Nanobody mutants against a bacterial nuclear transport factor 2 family protein

Target, a nuclear transport factor 2 family protein: MLTEAIFDDLEQAWSDKDIDRLVSLFTPDCLYEDLALGARHEGHAGVREFAEGVFATMPDFTLRFPVRLVTPERGSSHWTISAHWNGPFEGIDRTGHPIEFHGLSSYVFRDGRIAHNIDCWDYVAMIKAFGVLPLDLAALPTAK

Starting nanobody, numbered sequentially along the chain: EVQLVESGGGLVQAGGSLRLSCVASGIIFGLYVMAWYRQPPGNERDWVATIFGAYLSYADSVKGRFTVSRDNAKNTLYLQMNSLEPEDTATYYCWDQFRRIWGQGTLVTVSS

Nothing here was measured in a lab; every structure and every effect is a computed prediction.

1. Q: Does F52M+G53V give stronger predicted binding than the parent, meaning the best design so far? A: No, predicted binding weakens sharply. In the parent, the binder's F52 in CDR2 rests against a hydrophobic patch of target L37, F89, W121, M126 and I127, while the binder's G53 only grazes target A36. The mutant cannot be placed reliably on the target. Methionine may fill the patch less well than a ring, or valine may crowd the loop, but the two effects cannot be separated.

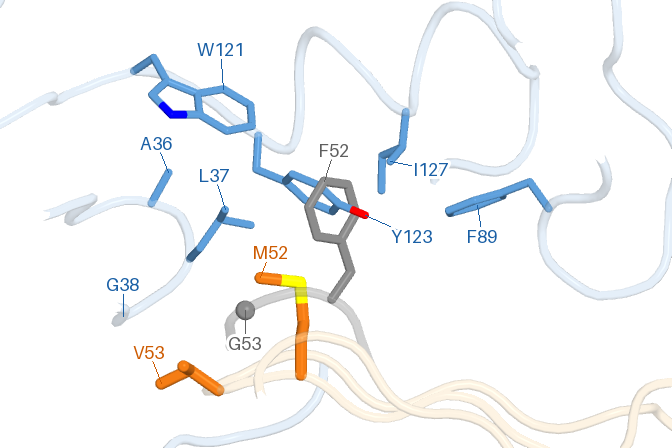
F52M+G53V near target L37, F89, W121 and I127, with old side chains in gray, new ones in orange and target residues in blue. Dashes in these pictures mark polar contacts in a single prediction; the description keeps to bonds found in a majority of the models.

2. Q: Is S57N predicted to help or hurt? A: It hurts badly. The binder's S57, in CDR2, hydrogen-bonds to target E90. Asparagine keeps that bond and adds packing against E90, but the nanobody shifts. CDR3 gains hydrogen bonds to target P88 and T57, while binder F29, Y37 and F52 lose contact with target E49, G91 and W121, respectively. The larger side chain may reach E90 only at a cost to the wider fit.

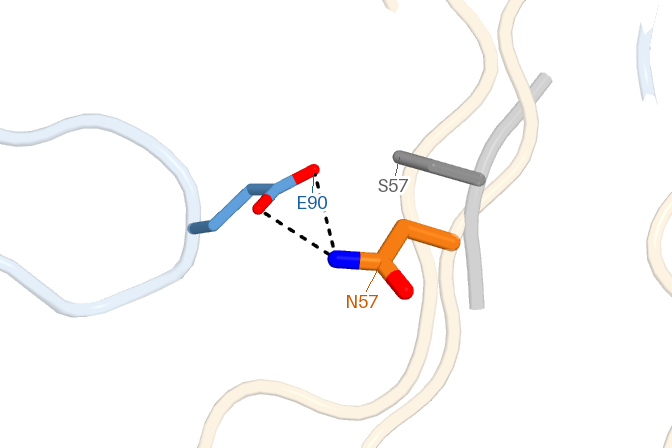
S57N beside target E90.

3. Q: How does predicted affinity change with R100Q? A: It falls. The binder's R100, in CDR3, lies against target A56 and N86 and hydrogen-bonds to the N86 backbone. Glutamine keeps the bond and the A56 contact but no longer packs against N86. The pose also moves: binder L31 and V33 gain contacts, while F52 leaves target L37 and W121, and F29 leaves target E49. The cost may lie more in that rearrangement than in the local change.

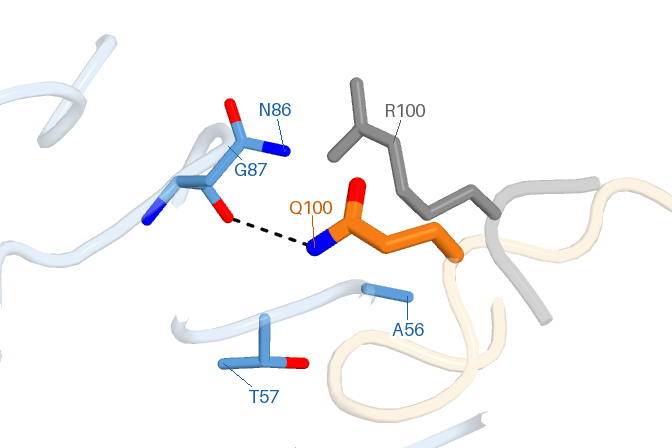
R100Q with target A56, T57, N86 and G87.

4. Q: Briefly, what does T50K do to predicted binding? A: It impairs it severely. The binder's T50, in CDR2, sits against target F89, and with lysine there no dependable pose emerges. Although the acidic target E90 is nearby, a long, charged side chain probably fits poorly beside the aromatic ring.

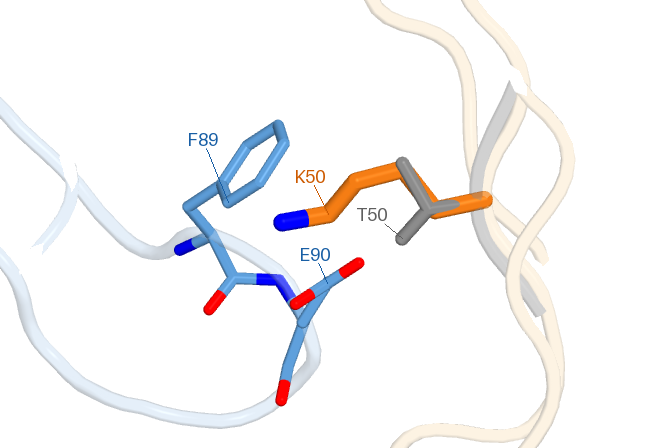
T50K near target F89 and E90, with the mutant laid onto the parent's pose.

5. Q: Is it correct that Y32K+Y55N is predicted to outperform the parent? A: No, it falls far short. The binder's Y32, in CDR1, covers target L37, A39 and H41. Its Y55, in CDR2, lies against target F89, E90 and I127 and hydrogen-bonds to E90. The mutant has no trustworthy pose. Losing two broad rings plausibly removes too much packing surface, though neither mutation can be blamed alone.

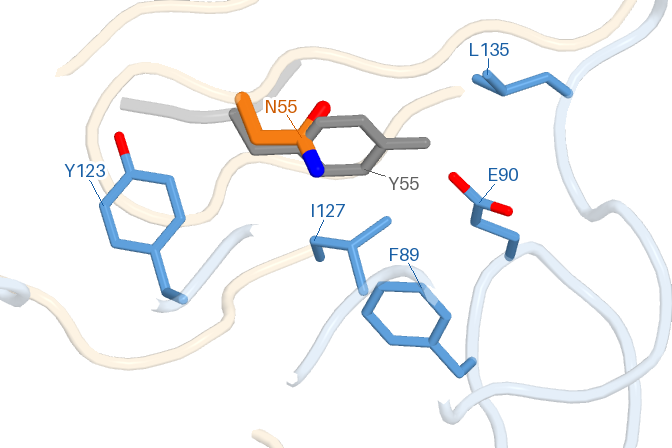
Y55N near target F89, E90, Y123 and I127, with the mutant laid onto the parent's pose.

6. Q: Does I28T+F29S bring stronger predicted binding than the parent? A: Yes, much stronger. In CDR1, the binder's I28 has no lasting target contact, and F29 lies against target H41, A45, G46 and E49. Now T28 packs against A45 and E49, S29 hydrogen-bonds to H41 and E49, and both residues bond to E49 through their backbones. Binder T50 and Y55 lose their packing on target F89. Small polar residues seem to let the loop satisfy a histidine and a glutamate that the phenyl ring merely covered, though the credit belongs to the pair. This mutant becomes the parent.

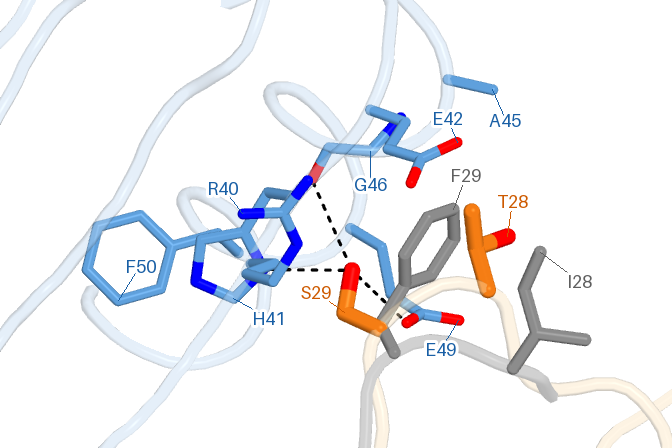
I28T+F29S with target H41, A45, G46 and E49.

7. Q: Should A54L help or hurt, by prediction? A: Neither. The binder's A54, in CDR2, only brushes target A36 and Y123. Leucine adds an equally faint contact with target L35. The position appears to sit at the rim of the interface, where extra hydrophobic bulk buries little. The mutation is not kept.

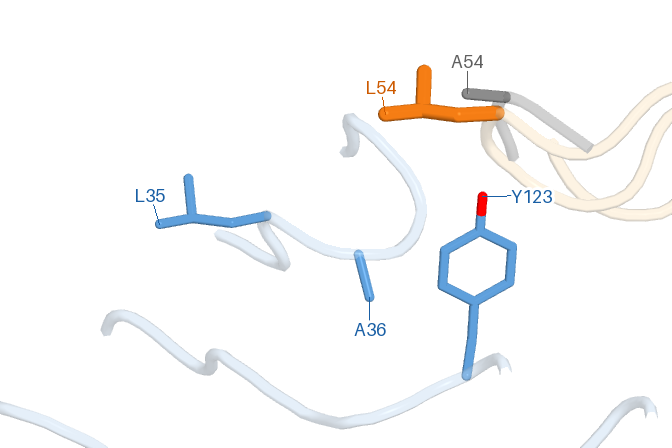
A54L near target L35, A36 and Y123.

8. Q: Describe the change in predicted affinity from G53S. A: It drops steeply. The binder's G53 has only glancing contact with target A36 and L37. Serine packs against target Y123, but the neighbouring binder F52 loses target W121. Binder Q97 also loses its packing on target T57 and swaps its hydrogen bond from the backbone of N86 to that of P88. CDR2 may need glycine's small size or backbone freedom here, which would also fit the result for F52M+G53V.

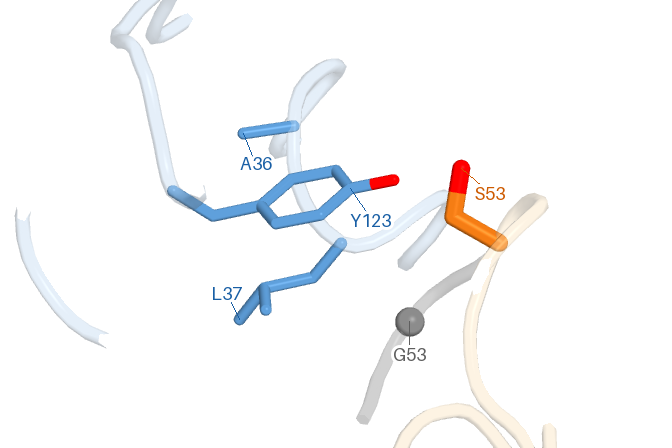
G53S near target A36, L37 and Y123.

9. Q: In short, what is the predicted effect of R100G on binding? A: It impairs it. In this parent, the binder's R100 packs only against target A56, and glycine keeps no steady contact. Binder Q97 and F52 undergo the same changes as with G53S, and new packing by binder T50 on target F89 and F52 on target I127 does not compensate. A side chain at position 100 probably helps hold CDR3 in place.

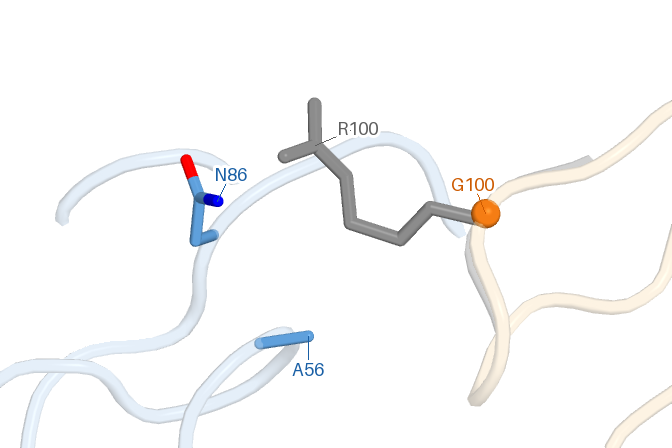
R100G near target A56 and N86.

10. Q: Is F98Y expected to bind the target better than the parent does? A: No, it underperforms. The binder's F98, in CDR3, rests on target F50 and G53, and tyrosine touches the same two residues. The contacts therefore do not explain the loss. One possibility is that the added hydroxyl finds no partner on this nonpolar stretch of helix.

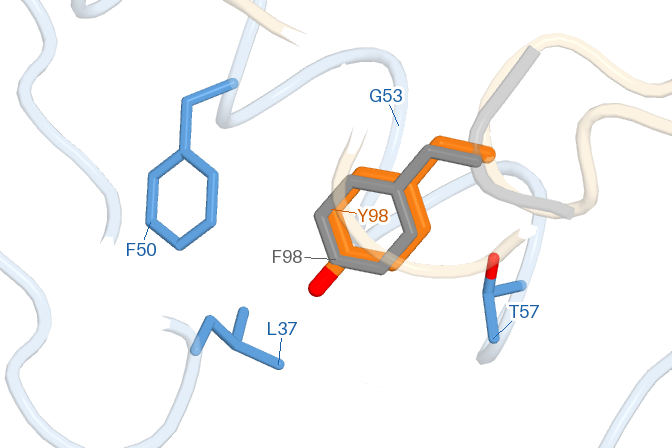
F98Y with target L37, F50, G53 and T57.

11. Q: Does Y55F strengthen predicted binding relative to the parent? A: No, it weakens it. The binder's Y55 now packs against target Y123 and I127 and still hydrogen-bonds to E90. Phenylalanine keeps the packing and also reaches target P141, but it has no hydroxyl to offer E90. Elsewhere, binder F52 gains target I127 and binder Q97 loses its packing on target T57. The hydrogen bond seems to be worth more than the added nonpolar contact.

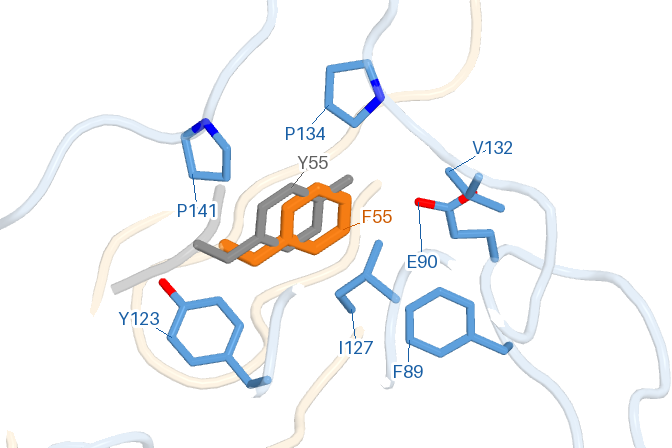
Y55F with target E90, Y123, I127 and P141.

12. Q: On the parent carrying I28T+F29S, is R100Q predicted to help or hurt? A: It helps. The binder's R100 only packs against target A56 here. Glutamine keeps that contact and hydrogen-bonds to both the backbone and the side chain of target N86, as suits an amide that can donate and accept. The same mutation hurt in mutant 3, where arginine already bonded to N86 and the pose shifted, so its value apparently depends on how the rest of the nanobody sits. This mutant becomes the parent.

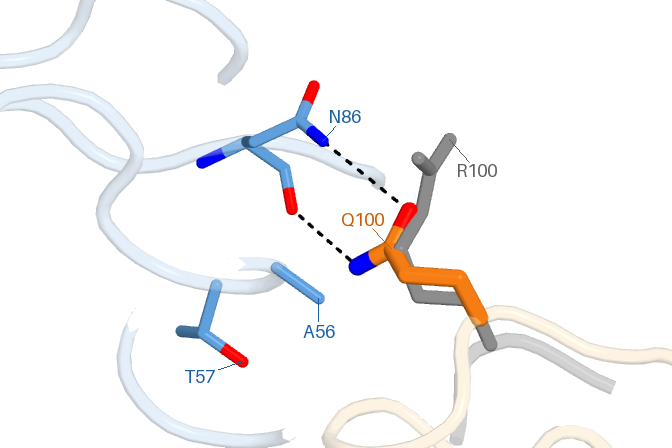
R100Q with target A56, T57 and N86.

13. Q: What happens to predicted affinity with T28H? A: It falls. Histidine keeps the contacts of binder T28 with target A45 and E49, and adds a side-chain hydrogen bond to E49 and a backbone one to target E42. Binder S29 and G30 gain contacts too. Farther away, binder Y37 loses its bond to target G91, Q97 its packing on target T57, and Q100 its bond to the side chain of target N86. Drawing CDR1 closer may loosen the rest of the interface.

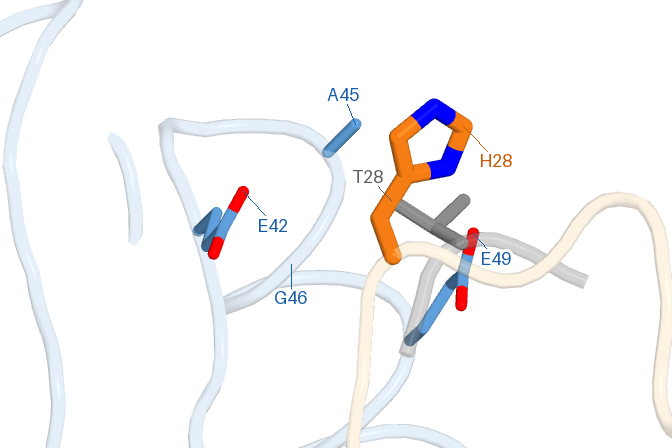
T28H with target E42, A45, G46 and E49.

14. Q: Briefly, how does T28K+Y32W affect predicted binding? A: It has essentially no effect. Lysine repeats the contacts of binder T28 with target A45 and E49, including the backbone hydrogen bond, but forms no salt bridge. Tryptophan covers target G38 and A39, as binder Y32 does, and also reaches H41. Both mutations may simply be tolerated, or their effects may cancel. The parent stays.

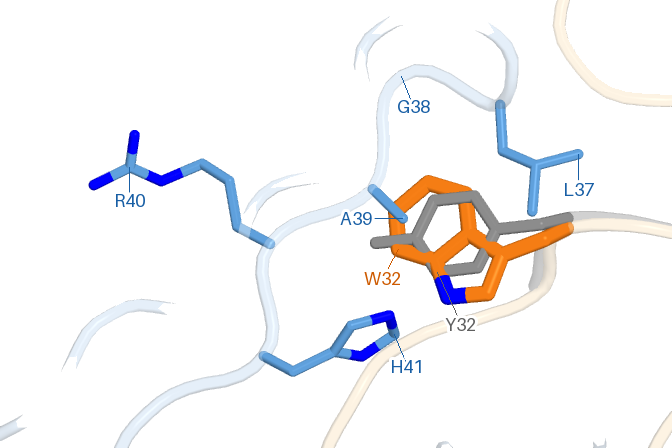
Y32W with target G38, A39 and H41.

15. Q: Is it correct that A54G+Q97K outperforms the parent in predicted binding? A: No, it does far worse. Binder position 54 merely trades one faint contact, target Y123, for another, A36. The binder's Q97, in CDR3, packs against target T57 and W85 and makes two hydrogen bonds to T57 and one to the N86 backbone. Lysine keeps the packing and the N86 bond but loses both bonds to T57. Binder T28, Y37 and Q100 each lose a contact as well. Q97K is the likelier cause, but it is not tested alone.

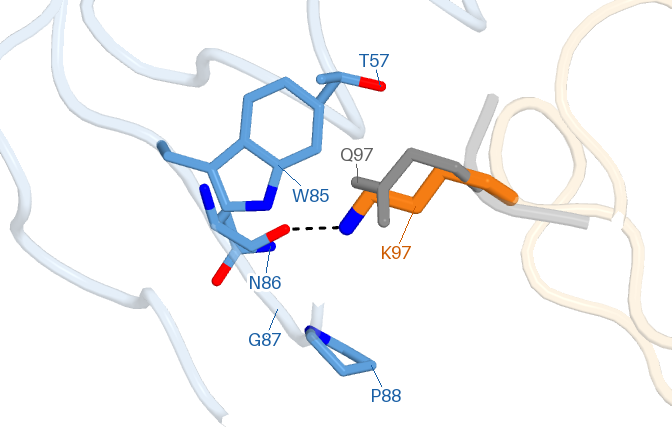
Q97K with target T57, W85, N86 and P88.

The best design carries I28T+F29S+R100Q and is predicted to bind far better than the starting nanobody, with a confidently modelled interface.

Final sequence: EVQLVESGGGLVQAGGSLRLSCVASGITSGLYVMAWYRQPPGNERDWVATIFGAYLSYADSVKGRFTVSRDNAKNTLYLQMNSLEPEDTATYYCWDQFRQIWGQGTLVTVSS

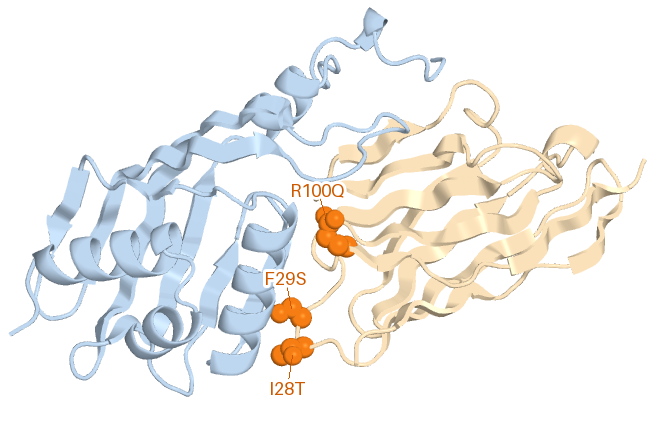
The final complex, with the target in pale blue, the binder in pale orange and the side chains that differ from the start as orange spheres.

Against this target, the predictions favor small polar residues at binder positions 28 and 29, with the loop hydrogen-bonding to target H41 and E49, and an aromatic residue at 32 over target G38 and A39. In CDR2 they favor keeping F52 on the hydrophobic patch around target W121, with glycine beside it at 53. Target E90 is best served by the hydroxyls of binder Y55 and S57.

In CDR3, the predictions favor phenylalanine at 98 against target F50, and glutamines at 97 and 100 bonding to target T57 and N86, the one at 100 only alongside I28T+F29S. Binder Y37, W47 and W95 on the target's P88 to G91 loop, and the salt bridge from binder R99 to target E49, also carry the modelled interface, though none is mutated here.

The predictions argue against lysine at binder position 50, added bulk at 53 or 57, histidine at 28, glycine at 100, and removing the hydroxyl at 55 or adding one at 98. New local contacts are a poor guide when they come at the cost of binder F52's contact with target W121 or binder Q97's hold on target T57.